# Nanobody variants against an ArsR-type helix-turn-helix protein

The site on this HTH arsR-type domain-containing protein posed a problem of mixed chemistry. Its largely helical surface set small hydrophobic side chains among long charged ones, so a nanobody had to cover nonpolar patches without burying charges unpaired.

Target sequence: MQPDAQLDRVFVALADGARRAMIDQLSKGPASVSDLARPLQIALPSALKHLALLEAGGFVRSDKAGRVRTYRIAHDAFSGLEEWVSQRKTQWNRQFDHLAKYLGEDE

Starting nanobody: QVQLVESGGGVVQPGRSLRLSCAASGFDFLLYTMGWYRQAPGKQRELVASILIYRDEANYADSVKGRFTISRDNSKNTMYLQMNSLKPEDTAVYYCARDDPDNFEGPPRFDYWGQGTQVTVSS

This is the structural model for those sequences.
Amino acid sequence: MQPDAQLDRVFVALADGARRAMIDQLSKGPASVSDLARPLQIALPSALKHLALLEAGGFVRSDKAGRVRTYRIAHDAFSGLEEWVSQRKTQWNRQFDHLAKYLGEDE
Amino acid sequence: QVQLVESGGGVVQPGRSLRLSCAASGFDFLLYTMGWYRQAPGKQRELVASILIYRDEANYADSVKGRFTISRDNSKNTMYLQMNSLKPEDTAVYYCARDDPDNFEGPPRFDYWGQGTQVTVSS
């Protein structure tokens, strides 16, 4: 496994409006694929493809009881993304502090 | 760079079995629906089996249901096609293919293909 594959999966999962809408709906409670597809007016195979990408990104989980698969938001869905963003903001602040010190020393 | 490399083809007698492998590199295997296609001489390429993104849910052409099984090993970035009860009409070049992850409308559209592996079923 070369680059941070899980982080790539996170960004792939969120890079679509239908998938973000599914996350919004699942934040309100568990749902079946039919429940998620209907408001978006997409076919069930398309909805399953979106949900598989959300599962790979760690945003949703599913379980099957009989013939029904129920999707729900994952416990730590956003923690990896939040950490990545936070680390970059901290790195930027350090670089700005370094640049400000350098420019002040040249004055 | 995306690469798909098929292996496991060969010449076998009717009723025997073969297992094809598709080794994938250059992309995250879990993010793509993958498929096996075949093309017999003089015929159009046809979908044989596909396996859904992330989960091991599979679809099959009617002509191979009950005889062929698609699977994947995500730790090896490898997809398989177990072909049992082979018939002469299964003779073809078999290709693994990667579905376009951005195609959510209409029929599946595959954006990368392997070189193919020959399967010949003859008495």
């Amino acid at each position: 496994m070369q680059p941070d594959a899980q982080l790539d999966r996170v960004f792939v999962a969120l890079a679509d409006g239908a998938r973000r809408a599914m996350i919004d709906q699942l934040s309100k409670g568990p749902a079946s694929v039919s429940d998620l597809a209907r408001p978006l007016q997409i076919a069930l195979p398309s909805a399953l493809k979106h949900l598989a990408l959300l599962e790979a990104g760690g945003f949703v989980r599913s379980d099957k009881a009989g013939r029904v698969r129920t999707y729900r938001i994952a416990h730590d869905a956003f923690s990896g993304l939040e950490e990545w963003v936070s680390q970059r903001k901290t790195q930027w602040n350090r670089q700005f502090d370094h640049l400000a010190k350098y420019l002040g020393e040249d004055e | 760079q995306v690469q798909l490399v098929e292996s496991g083809g060969g010449v076998v007698q009717p009723g025997r079995s073969l297992r094809l492998s598709c080794a994938a590199s250059g992309f995250d295997f879990l993010l793509y629906t993958m498929g096996w296609y075949r093309q017999a001489p003089g015929k159009q390429r046809e979908l044989v089996a596909s396996i859904l993104i992330y989960r091991d849910e599979a679809n099959y052409a009617d002509s191979v249901k009950g005889r062929f099984t698609i699977s994947r090993d995500n730790s090896k970035n490898t997809m398989y096609l177990q072909m049992n009860s082979l018939k002469p009409e299964d003779t073809a070049v078999y290709y693994c293919a990667r579905d376009d992850p951005d195609n959510f409308e209409g029929p599946p559209r595959f954006d990368y293909w392997g070189q193919g592996t020959q399967v010949t079923v003859s008495s």

All structures and outcomes were computed, and none was tested by experiment. Each trial was compared with the reference, the best design up to that point. Residues are numbered sequentially along each chain, without an antibody scheme.

## The nanobody's binding loops

Trial 1 combined L31I in CDR1 with D99G in CDR3 and underperformed the starting design in silico. The changes moved a side-chain branch toward the backbone and replaced an acid with flexible glycine. Neither design could be placed reliably on the target, so contacts offered no explanation.

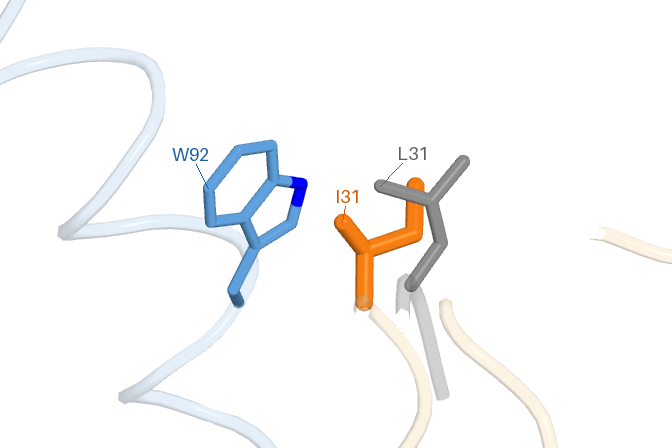
L31I with target W92, the old binder laid onto the new pose; old side chains are gray, new ones orange and target residues blue. The close-ups each come from a single predicted structure, whose polar contacts are dashed; the description keeps to bonds found in a majority of the models.

Trial 2 made the single CDR3 change F104V, and predicted affinity fell. An aromatic ring gave way to a small branched group, but the binding mode stayed uncertain.

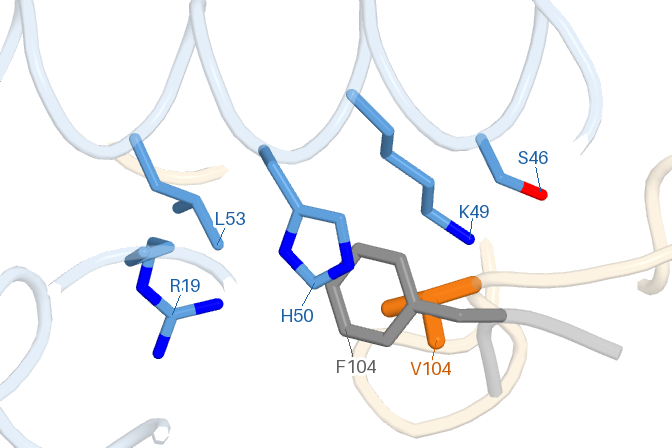
F104V with target R19, S46, K49, H50 and L53.

In trial 3, I53Y in CDR2 and F104H in CDR3 were together expected to hurt. Both put polar groups at hydrophobic positions, again without a dependable pose to interpret.

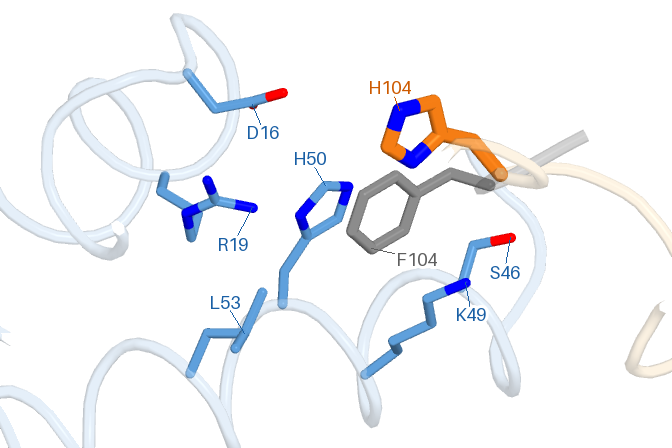
F104H with target D16, R19, S46, K49, H50 and L53.

Trial 4 paired L30D with D100Y and was predicted to be damaging. CDR1 gained an acid and CDR3 lost one, and the complex remained ill defined. The starting design was still the reference.

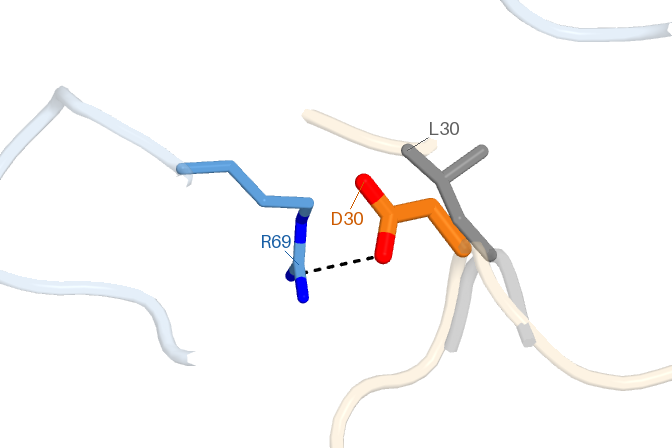
L30D with target R69, the old binder laid onto the new pose.

## CDR2 and CDR3 along the target's S46–A56 helix

Trial 5 introduced Y54K in CDR2 and P101L in CDR3, and predicted affinity rose. The nanobody now took a well-defined position, with K54 forming a salt bridge to target E55 and L101 resting against target L53. Charge pairing, hydrophobic contact or release of proline's backbone constraint could each have contributed, and neither change was tested alone. Both were carried forward.

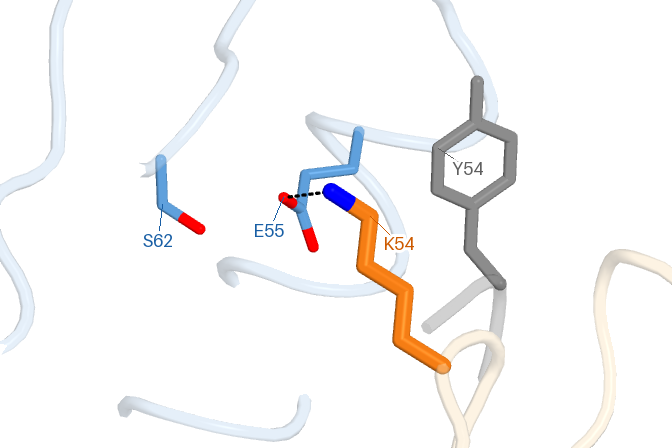
Y54K with target E55 and S62, the old binder laid onto the new pose.

L52Y in CDR2, the only change in trial 6, was expected to hurt. Binder L52 had lain against target L48, and with tyrosine the pose became unreliable. The larger, more polar ring may have fitted poorly against the helix.

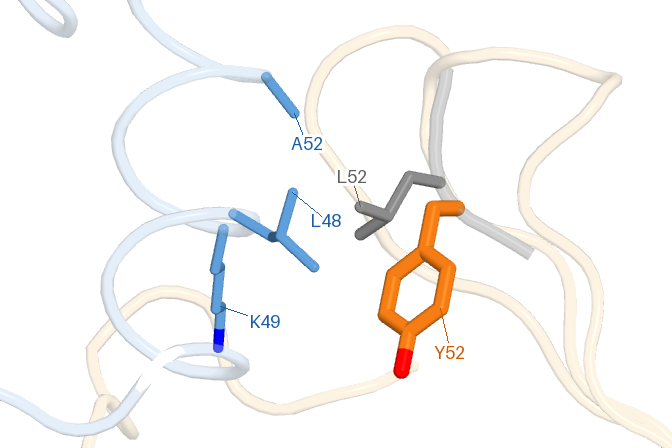
L52Y with target L48, K49 and A52.

Trial 7 combined D102R and F104V in CDR3 and outperformed the reference in silico by a wide margin. Binder D102 had lacked a steady partner, whereas R102 lay against target V12 and L53, a nonpolar surface suited to arginine's long hydrocarbon stem. V104 kept the backbone hydrogen bond to target S46 and the contact with H50, but gave up phenylalanine's contacts with K49 and L53.

Elsewhere, binder L101 spread onto target K49 and A52. Binder L30 and L31 lost their packing against target A56 and R9, respectively, and binder D100 lost a backbone hydrogen bond to K49. Because F104V alone had underperformed, D102R was the likelier cause of the gain, although that earlier test used a different background. Both changes entered the reference.

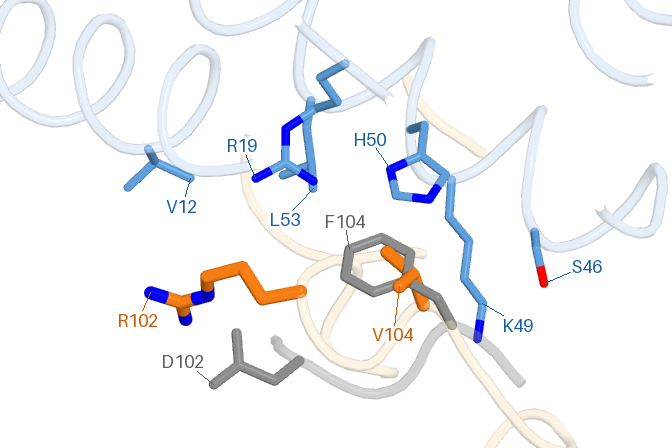
D102R and F104V with target V12, R19, S46, K49, H50 and L53.

In trial 8, K54V was predicted to be advantageous. Lysine had paired with target E55 but also sat near the like charge of target R69. Valine gave up the salt bridge, stayed against E55 and also touched A52 and A56. Binder L52 gained contact with target A52, and binder R55 gained a hydrogen bond to target Y71. A close fit over the alanines, with less repulsion, probably outweighed the lost ion pair. This variant became the reference.

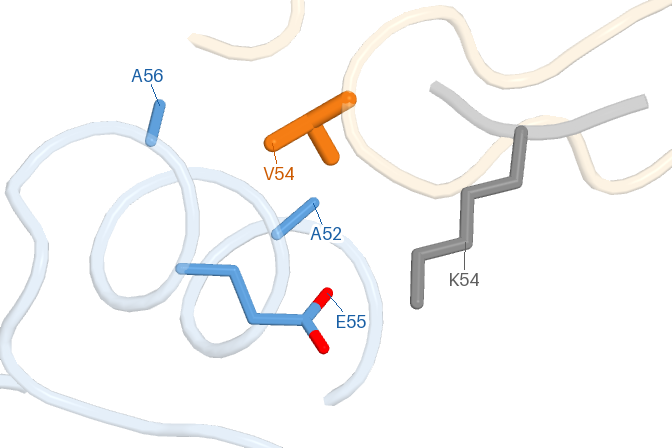
K54V with target A52, E55 and A56, the old binder laid onto the new pose.

## The flanks at target R9 and E55

Trial 9 joined L30D in CDR1 to R55Y in CDR2, and predicted affinity fell sharply. D30 kept leucine's contact with target R9 and added a salt bridge. Binder R55 had formed a salt bridge with target E55, hydrogen-bonded to Y71 and lain against R69 despite their like charges. Y55 instead touched target A52 and E55 and hydrogen-bonded to the A52 backbone. Binder G106 also gained a backbone hydrogen bond to target K49, yet the new bonds apparently did not make up for what was removed.

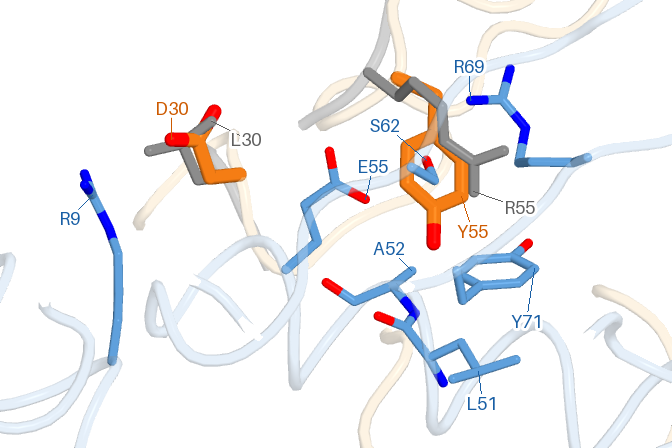
L30D and R55Y with target R9, A52, E55, R69 and Y71.

L30H and V54R, in trial 10, were predicted to be severely damaging. They replaced the leucine against target R9 and the valine over target A52, E55 and A56, and no trustworthy pose remained. Arginine may have crowded the alanines or repelled target R69, but its effect could not be separated from histidine's.

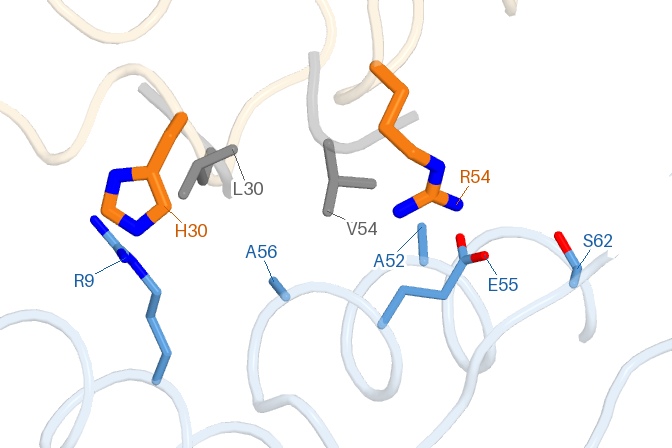
L30H and V54R with target R9, A52, E55 and A56, the variant laid onto the earlier pose.

Trial 11 tested L30D alone, which was expected to hurt greatly. Although an acid might seem a natural partner for target R9, the nanobody lost its defined placement. This suggested that leucine's nonpolar packing along the arginine was worth more than an opposite charge.

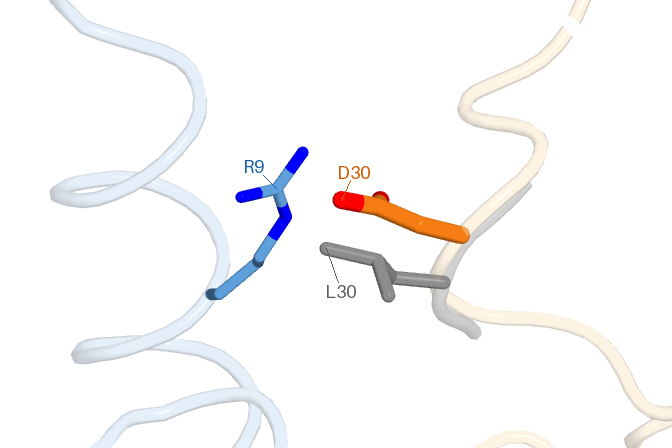
L30D with target R9, the variant laid onto the earlier pose.

Trial 12 isolated R55Y, which underperformed in silico, though less severely than the pair in trial 9. Tyrosine touched target A52 and E55 and hydrogen-bonded to E55 and the backbone of L51 and A52. Arginine's salt bridge to E55 and its contacts with R69 and Y71 were gone. Neutral hydrogen bonds seemed an inadequate substitute for that charge pair.

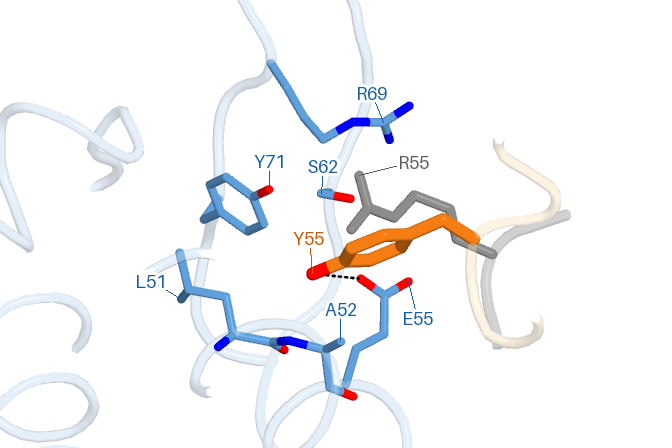
R55Y with target L51, A52, E55, R69 and Y71.

With L30Y and R102M in trial 13, predicted affinity fell steeply. Y30 kept the contact with target R9, added a backbone hydrogen bond to it and reached A5. In CDR3, M102 held no steady contact where arginine had covered target V12 and L53. That loss was a plausible cause, although the tyrosine could also have carried a cost.

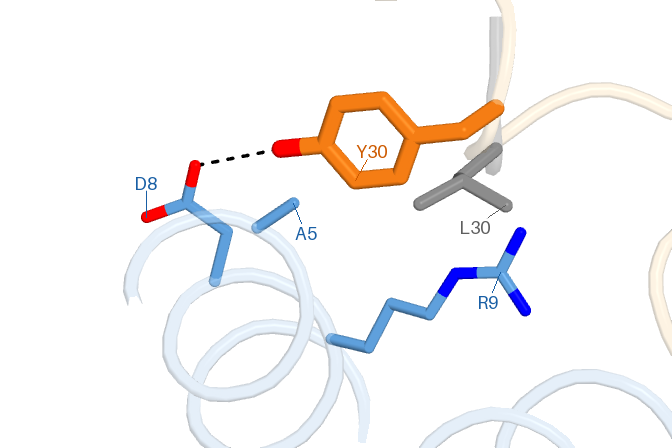
L30Y with target A5, D8 and R9, the old binder laid onto the new pose.

## CDR2 beside the target's strands

Trial 14 combined Y32S in CDR1 with R55Y and was predicted to be damaging. Neither residue at binder position 32 engaged the target steadily. Y55 lay against target A52, E55, R69 and Y71 and hydrogen-bonded to the L51 and A52 backbone. Binder L30 reached target A56, binder E57 paired with K64, and binder G106 made a backbone hydrogen bond to S46, while L101 left target A52. As in trial 12, the missing salt bridge to E55 may have outweighed the additions.

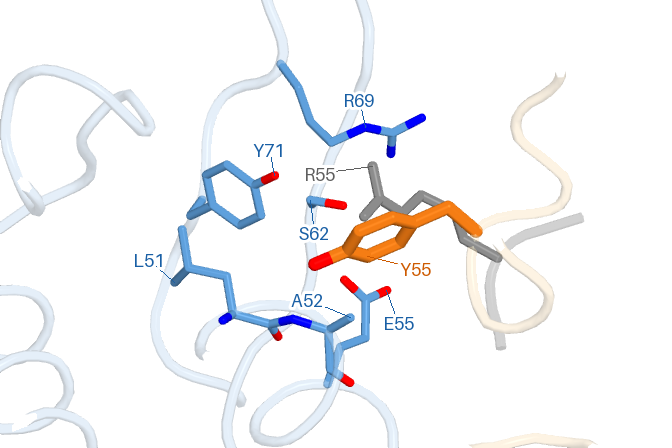
R55Y with target L51, A52, E55, S62, R69 and Y71.

In trial 15, V54L with R55Y underperformed the reference in silico. L54 touched the same target residues as valine, and Y55 contacted target A52, E55, R69 and Y71, hydrogen-bonding to E55 and Y71. Binder E57 again paired with target K64, but binder L52 and L101 left A52, and binder D99 lost its salt bridge to K49. Since R55Y underperformed alone, leucine's share was unclear.

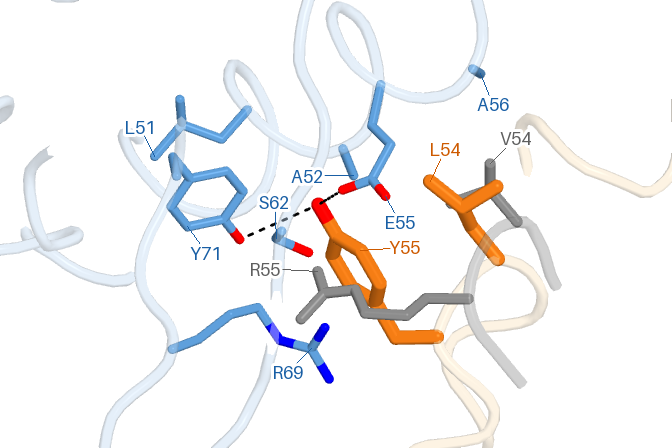
V54L and R55Y with target A52, E55, A56, R69 and Y71.

## CDR1 and the helical face

Trial 16 brought L31V in CDR1 together with N103S in CDR3, and predicted affinity fell. L31 had only grazed target R9, L53 and A56, whereas V31 settled against L53. S103 preserved asparagine's backbone hydrogen bond to target K49. Binder G106 and P107 gained backbone hydrogen bonds to K49, as did G106 to S46. These contacts did not account for the decline.

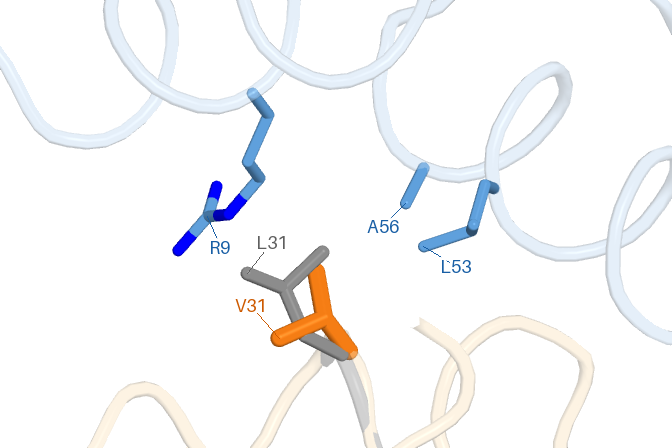
L31V with target R9, L53 and A56.

D28W in CDR1 and V54L in CDR2, in trial 17, were expected to hurt badly. Binder D28 had formed a salt bridge with target R9 and V54 had covered target A52, E55 and A56, but the variant could not be positioned reliably. Because L54 had allowed a defined pose in trial 15, suspicion fell more on the exchange of an acid for bulky tryptophan, which was never tested alone.

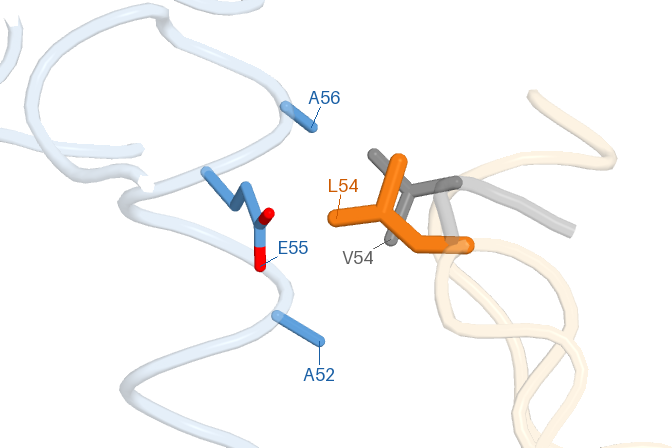
V54L with target A52, E55 and A56.

## The whole interface

The best design of the series was the trial 8 variant, which differed from the start by Y54V, P101L, D102R and F104V. It far outperformed the start in silico and had a confidently predicted interface.

Final nanobody: QVQLVESGGGVVQPGRSLRLSCAASGFDFLLYTMGWYRQAPGKQRELVASILIVRDEANYADSVKGRFTISRDNSKNTMYLQMNSLKPEDTAVYYCARDDLRNVEGPPRFDYWGQGTQVTVSS

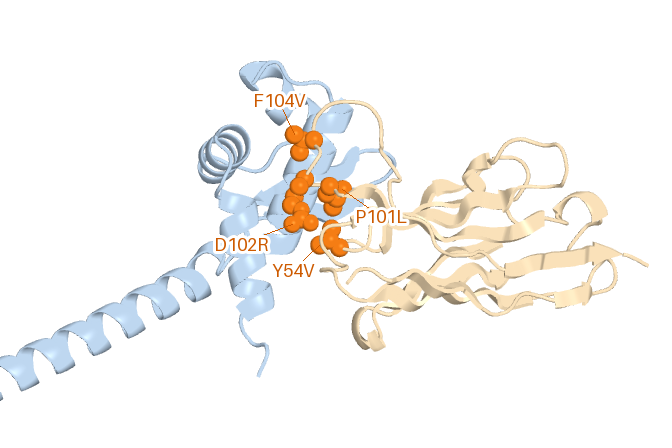
The final complex, with the target pale blue, the binder pale orange and side chains that differ from the start as orange spheres.

The predictions favored nonpolar packing along the target's S46–A56 helix: leucine at binder position 52, compact valine at 54 over target A52 and A56, and leucine at 101 across K49, A52 and L53. In CDR3 they also favored a long arginine at 102 reaching target V12 and L53, together with valine at 104, while binder positions 103 and 104 made backbone hydrogen bonds to K49 and S46.

Around that core, the favored design paired binder D28 with target R9, R55 with target E55, E57 with target R69 and D99 with target K49, and kept a nonpolar leucine at 30 against R9. The predictions argued most directly against aspartate at binder position 30 and tyrosine at 52 or 55. From paired changes only, they also disfavored tryptophan at 28, arginine at 54 and methionine at 102. Overall, they favored preserving close packing and the surrounding charge pairs over simply adding contacts.